Side-chain replacements in a nanobody directed at a teleost longin domain

The surface covered by the binder, on a longin domain-containing protein from Teleostei, comprised a helical face, neighbouring strands and the loops beside them. The binder, a 125-residue nanobody, met it with framework and CDR residues, chiefly those of CDR3. All structures and binding changes described here were computed, and none was confirmed by measurement.

Target sequence: MSLILFALVVRVRDGLPLSASTDFQHNPELQERKQQLRTISKALSLFPDRGVVKGHDLNIYFLSSEGVSYMSVCDARLPAAMAFCFLEDLRWEFTAHMDNAKVALAARPYPFLEFGM

Starting nanobody: QVQLVESGGGLVQAGGSLRLSCAASGRGFILKSAGWFRQAPGKEREFVAAITWSSGSTYYADSVKGRFTISRDNAKNTVYLQMNSLKPEDTAVYYCAAPVRDLENPDAPYVEIYWGQGTQVTVSS

Backbone model:
């Protein structure tokens, strides 16, 4: 059982989704938290670079760096340090494979599907 | 730990004004910023306005610029939204949101974001 339930990589300026986990679990609470994650993702420039939105059972974590934000929905039992370690690892993998100029110029959602999560 | 409580919503005729308040209360926190979002029935929640706590810099959605003014009172941990020239399209539940630093976890390299429960604004034509 994974405590990391969903991950999304977005462009900070407009919230354009760049990559997402393909893990599919139909869970009403997860769907509600994913909707809230999308609300936050469209307003990331208004928040500090690292944040947590605590929920009853599921927390949203995000880490923004150099115009890209790495976001996840995690079980609340996952220690915050572990959630941010995951996001830092995701950042390292994404930046190792992506050019900042290509990210800034992307016009459609999910242009980096080959990246995969 | 931190609670955000909105007030000031209600029914108003088009062209009228309302002032919303959002008070942050609790123990051991410092506000980093505060803002307002709104959600009309059947629509996604959208950004309205925000203010940074230390500098007082303000930000507005294009749809409310010139009509809405956000302000804060640092001493009361309260953010305000003055809404003038209201339109039926402004009808929504207005939610306060605030990133805070939790002083009970002072070494955390992140902020915690809190949301209020919302206050209804209804603008009749």
């Amino acid at each position: 059982m994974s405590l990391i339930l969903f991950a999304l990589v977005v462009r900070v300026r407009d919230g354009l989704p760049l990559s997402a986990s393909t893990d599919f679990q139909h869970n009403p609470e997860l769907q509600e938290r994913k909707q809230q994650l999308r609300t936050i993702s469209k307003a990331l420039s208004l928040f500090p670079d690292r944040g947590v939105v605590k929920g009853h059972d599921l927390n949203i974590y995000f880490l923004s760096s150099e115009g890209v934000s790495y976001m996840s929905v995690c079980d609340a039992r996952l220690p915050a340090a572990m959630a941010f370690c995951f996001l830092e690892d995701l950042r390292w993998e994404f930046t190792a494979h992506m050019d900042n100029a290509k990210v800034a110029l992307a016009a459609r959602p999910y242009p980096f599907l080959e990246f995969g999560m | 730990q931190v609670q955000l409580v909105e007030s000031g919503g209600g029914l108003v005729q088009a062209g009228g004004s309302l002032r919303l308040s959002c008070a942050a209360s609790g123990r051991g926190f410092i506000l980093k910023s505060a803002g307002w979002f709104r959600q009309a029935p059947g629509k996604e929640r959208e950004f309205v306005a925000a203010i940074t706590w230390s500098s007082g810099s303000t930000y507005y959605a294009d749809s409310v610029k010139g009509r809405f003014t956000i302000s804060r009172d640092n001493a009361k941990n309260t953010v305000y939204l003055q809404m003038n020239s209201l339109k039926p399209e402004d009808t929504a539940v207005y939610y306060c949101a605030a990133p805070v630093r939790d002083l009970e976890n002072p070494d955390a390299p992140y902020v915690e974001i809190y949301w209020g429960q919302g206050t209804q604004v209804t603008v009749s034509s």

Residues were numbered sequentially along each chain rather than by an antibody scheme. Every replacement was made in the binder and compared with the template, meaning the best design up to that point.

Trial 1. E112D shortened a CDR3 glutamate that formed a salt bridge with target K54. The variant was predicted to underperform the template. Aspartate only grazed target V52 and K54, suggesting that it kept the charge but lacked the reach.

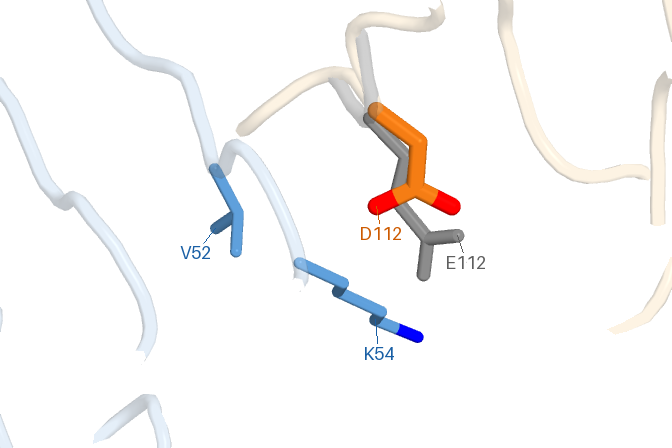
E112D beside target V52 and K54, with the old side chain gray, the new one orange and target residues blue. Throughout, dashed lines are the polar contacts of just the one model drawn; the text follows the consensus of the predictions, so the two can differ.

Trial 2. Y110H replaced a CDR3 tyrosine that lay against target R50, V52, A80 and F84. Carrying it, the binder was predicted to be little different from the template, which was retained. Histidine kept all but the A80 contact, so a smaller aromatic ring apparently sufficed.

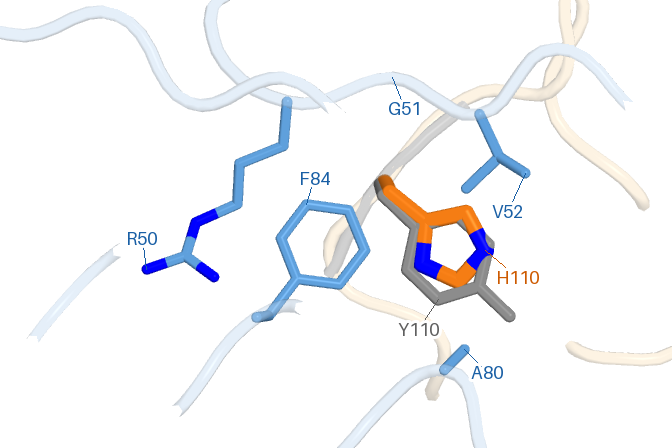
Y110H with target R50, V52, A80 and F84.

Trial 3. Y110D exchanged the same ring for a short acid. What followed for predicted binding was severe impairment. No reliable binding arrangement emerged, plausibly because a carboxylate suited the nonpolar V52, A80 and F84 poorly.

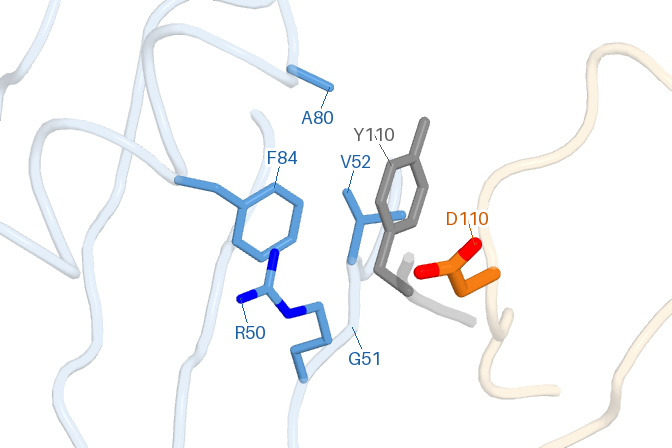
Y110D among target R50, V52, A80 and F84.

Trial 4. Y110E put a longer acid in place of that tyrosine. The computed effect was strongly unfavorable, and the complex again could not be modelled with confidence. Extra reach and the nearby target R50 evidently did not compensate for the ring.

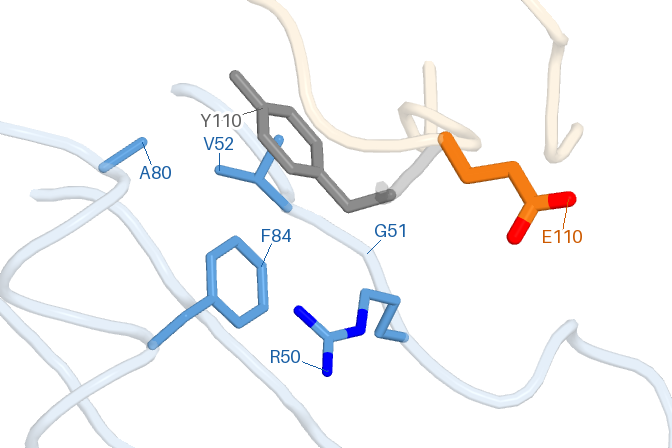
Y110E near target R50, V52, A80 and F84.

Trial 5. P109I replaced a CDR3 proline in marginal contact with target R50. The variant fell far below the template in predicted binding, and its placement was uncertain. A branched hydrocarbon may have suited this charged neighbourhood poorly.

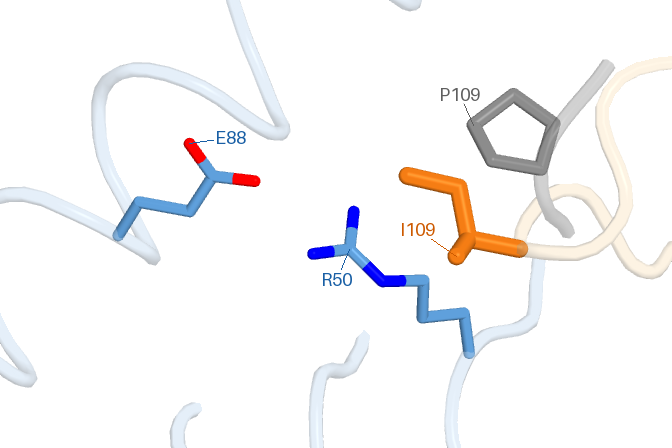
P109I, superimposed on the template's pose, with target R50 and E88.

Trial 6. Y110S and I113V together reduced the tyrosine and a CDR3 isoleucine that rested on target F47, V53 and F62 and shared backbone hydrogen bonding with V52. This binder was predicted to be much weaker than the template and had no dependable pose. Lost nonpolar bulk was a likely cause, though the two effects could not be separated.

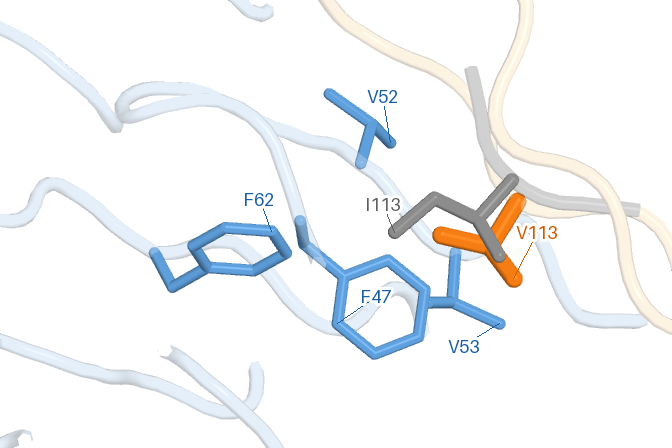
I113V, overlaid on the template's pose, with target F47, V52, V53 and F62.

Trial 7. I113T altered only the isoleucine in that hydrophobic cluster. The predicted consequence was a large loss of binding. No trustworthy complex was obtained; threonine, smaller and partly polar, probably filled the site poorly.

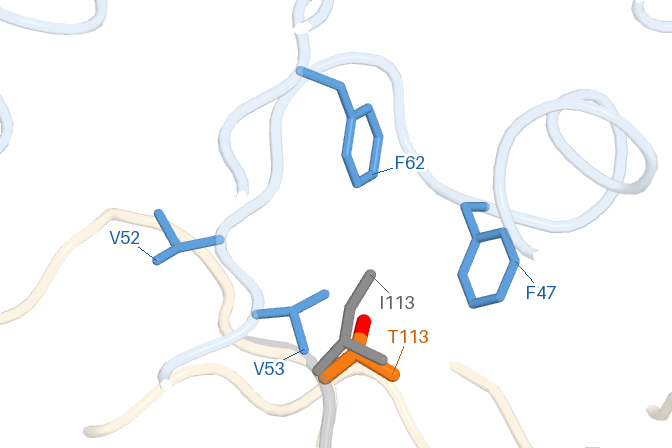
I113T, laid onto the template's pose, with target F47, V52, V53 and F62.

Trial 8. P109D replaced the proline at the fringe of target R50. The computed effect was favorable, and the variant became the template. Aspartate lay against R50 and formed a salt bridge with it, a charge pairing that likely explained the gain and that isoleucine could not offer.

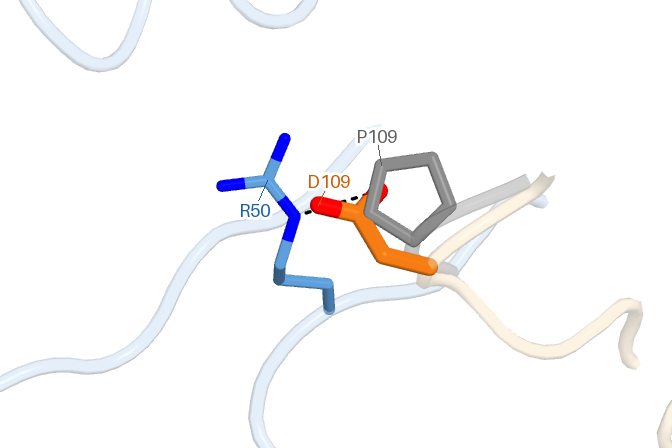
P109D beside target R50.

Trial 9. S33N enlarged a CDR1 serine that just brushed target L46. In the prediction, the variant underperformed the template. Asparagine hydrogen-bonded to the L46 backbone, so the contacts did not explain the decline.

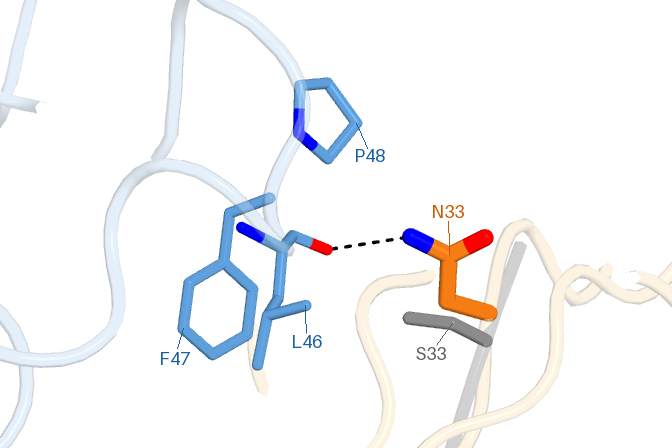
S33N with target L46, F47 and P48.

Trial 10. P99M replaced a CDR3 proline lying against target F47 and P48. The resulting binder was predicted to be stronger and became the template. Methionine kept those contacts, while target K54 lost its salt bridge with binder E112 but gained a backbone hydrogen bond with I113 and a contact with Y114. Removing proline may have let CDR3 settle further along the target strand.

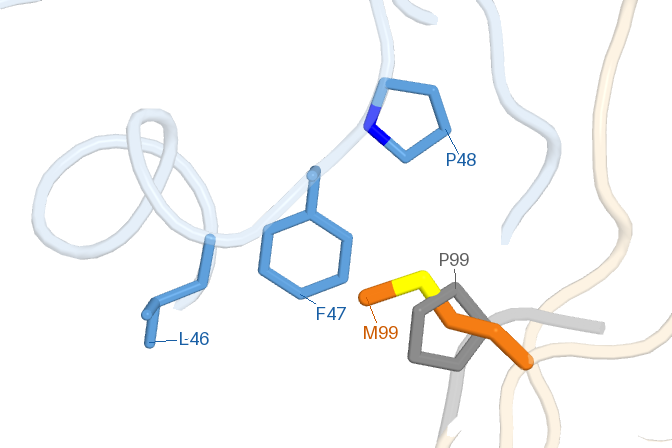
P99M with target L46, F47 and P48.

Trial 11. S33N was made again in the new template, where the serine had no persistent target contact. Predicted binding was impaired. Asparagine only skimmed target L46, and a hydrogen bond between binder R45 and target T39 disappeared. The larger side chain may have been awkward here in both templates.

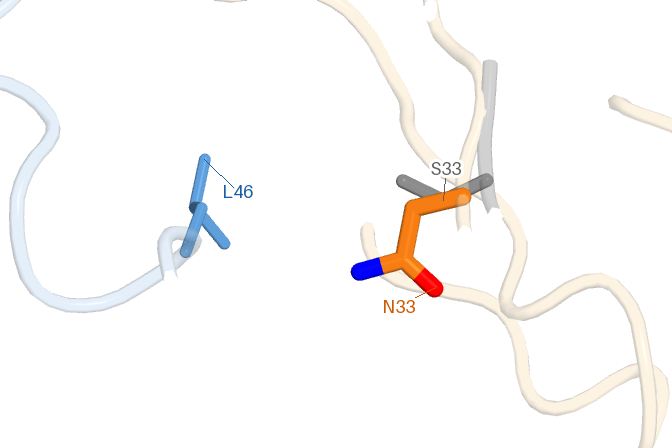
S33N near target L46.

Trial 12. Y110F removed the hydroxyl from the ring contacting target R50, V52, A80 and F84, and E112W replaced the glutamate beside target K54. The pair was computed to be strongly unfavorable. Tryptophan lay against V52 and K54, phenylalanine kept only A80 and F84, and binder D109 lost its contact and salt bridge with R50. The bulky indole may have displaced the loop, although it was not tested alone.

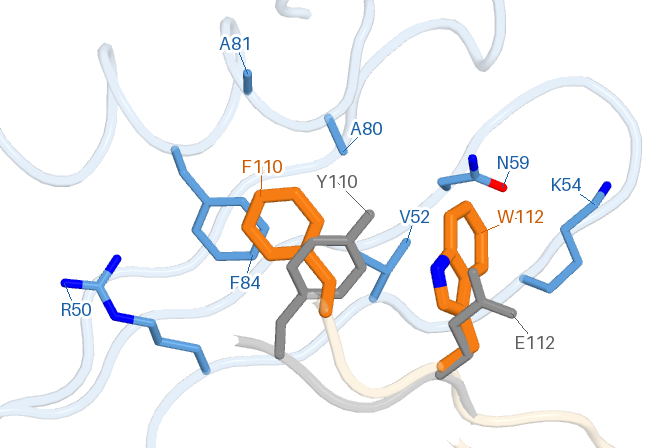
Y110F and E112W with target R50, V52, K54, A80 and F84.

Trial 13. Y110F was next paired with Y114H, which replaced the CDR3 tyrosine resting on target K54. The variant was predicted to bind less well than the template. Phenylalanine preserved the contacts of Y110, whereas histidine made no lasting contact. The binder's I113–K54 and R45–T39 hydrogen bonds to the target were lost, although E112 regained its salt bridge and I113 reached target G51. This pointed to position 114 without isolating it.

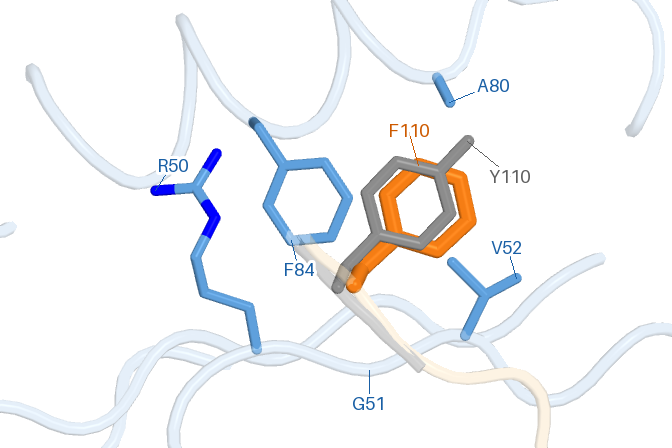
Y110F with target R50, V52, A80 and F84.

Trial 14. Y114D alone exchanged the ring on target K54 for an acid. The binder was predicted to be far weaker than the template. Aspartate did not engage the lysine, and the surrounding contacts shifted as in trial 13. K54 seemed better served here by a large ring along its side chain than by an opposite charge.

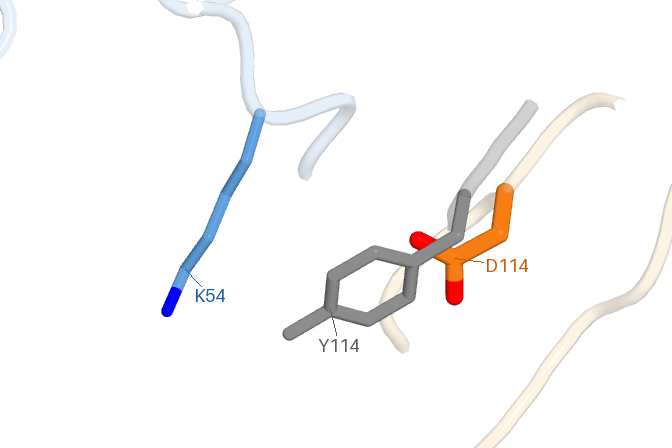
Y114D near target K54.

Trial 15. K32V replaced a CDR1 lysine with no stable target contact, and M99T the methionine against target F47 and P48. Predicted binding was enhanced, and both were carried into the template. Valine also stayed clear of the target, threonine only grazed F47, and the hydrogen bond from binder R45 to target T39 was lost. The contacts did not explain the gain, and neither replacement could be credited alone.

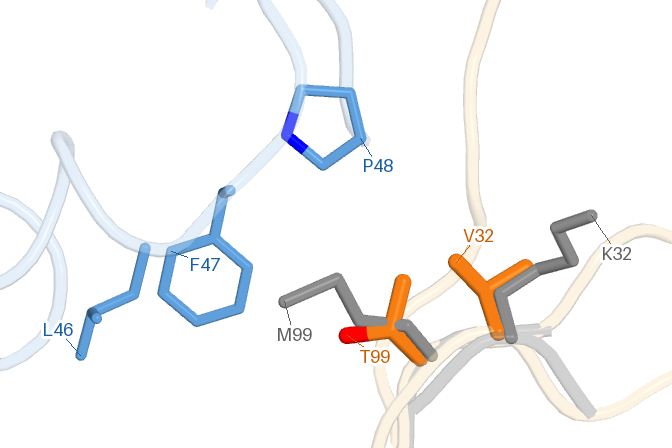
M99T and K32V with target L46, F47 and P48.

Trial 16. T99W enlarged the threonine at the edge of target F47. The modelled effect was unfavorable. Tryptophan pressed against F47, but target K54 lost its backbone bond with binder I113 and its contact with Y114, regaining the E112 salt bridge. Binder W115 also shifted from target I40 toward Q36. The rigid indole may have pushed the loop out of place where flexible methionine had not.

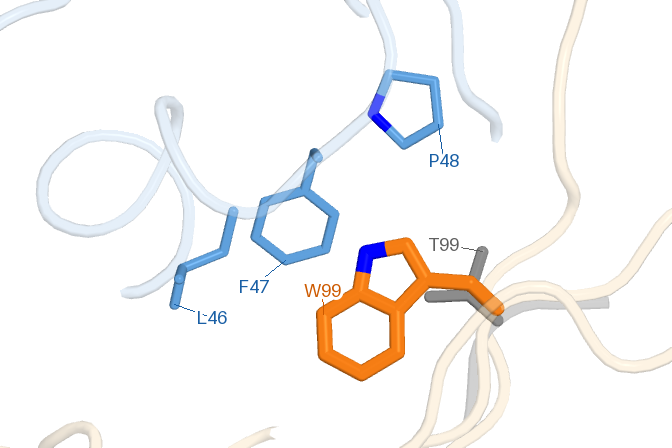
T99W with target L46, F47 and P48.

Trial 17. V111T replaced a CDR3 valine that touched target P48 and was backbone-bonded to R50 and V52, while I113M replaced the isoleucine against target F47, V53 and F62. The variant was predicted to underperform the template by a wide margin and could not be placed reliably. Given trials 6 and 7, losing the shape of isoleucine was a plausible but unisolated cause.

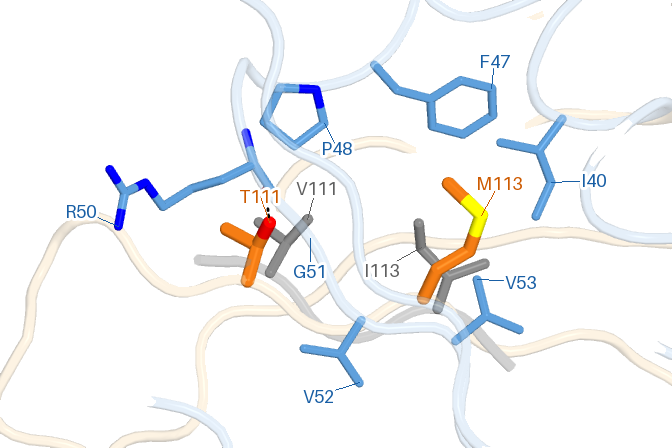
I113M and V111T with target F47, P48, R50, V52 and V53.

Trial 18. Y59P replaced a CDR2 tyrosine lying on target L46, and V111R the valine beside target P48. Predicted binding was essentially unchanged, and the template was retained. Proline scarcely reached L46, while arginine kept the P48 contact and the backbone bonds to R50 and V52. Small gains and losses elsewhere may have offset each other, and position 111 appeared to act largely through its backbone.

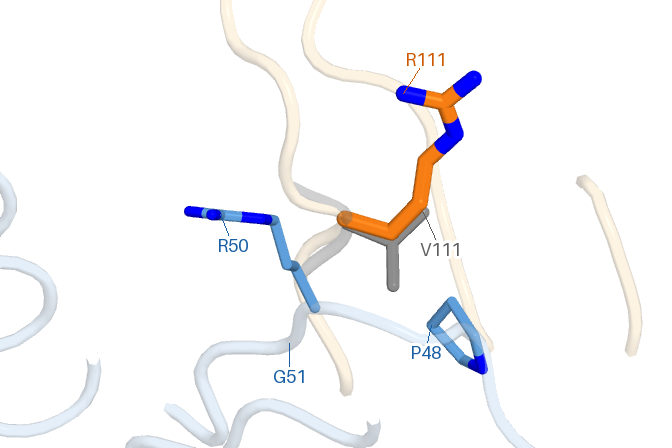
V111R with target P48, R50 and G51.

The best design overall came from trial 15 and differed from the start by K32V, P99T and P109D. It was predicted to bind far better than the starting nanobody, with a confidently modelled interface.

Final nanobody: QVQLVESGGGLVQAGGSLRLSCAASGRGFILVSAGWFRQAPGKEREFVAAITWSSGSTYYADSVKGRFTISRDNAKNTVYLQMNSLKPEDTAVYYCAATVRDLENPDADYVEIYWGQGTQVTVSS

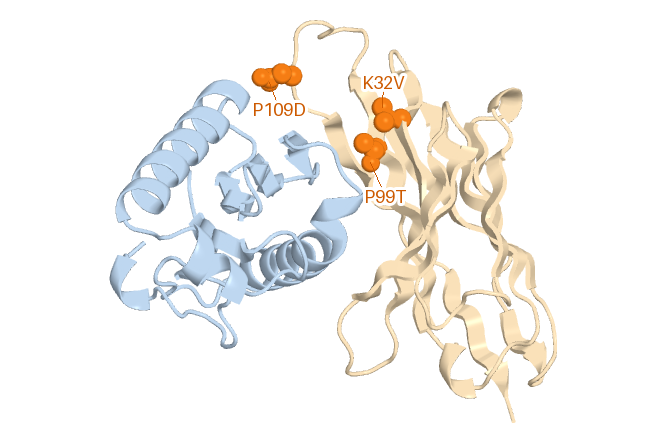
The final complex, with the target pale blue, the binder pale orange and side chains that differ from the start as orange spheres.

Taken together, the predictions favored a CDR3 whose backbone paired, at binder positions 111 and 113, with target R50, V52 and K54. Along it they favored aspartate at 109 for R50, an aromatic ring at 110 against V52, A80 and F84, and isoleucine at 113 against F47, V53 and F62. Target K54 was best met by glutamate at 112 and tyrosine at 114, and its salt bridge appeared dispensable when the ring contact and backbone bond were present. Binder framework residues F37, R45, F47 and W115, left unvaried, covered the target helix from T39 to L46, and binder E44 paired with target K42.

The predictions disfavored acids at binder positions 110 and 114, a shorter acid at 112, isoleucine at 109, asparagine at 33 and tryptophan at 99, where methionine or threonine was accommodated. Every variant that gave up I113 was predicted to bind far worse.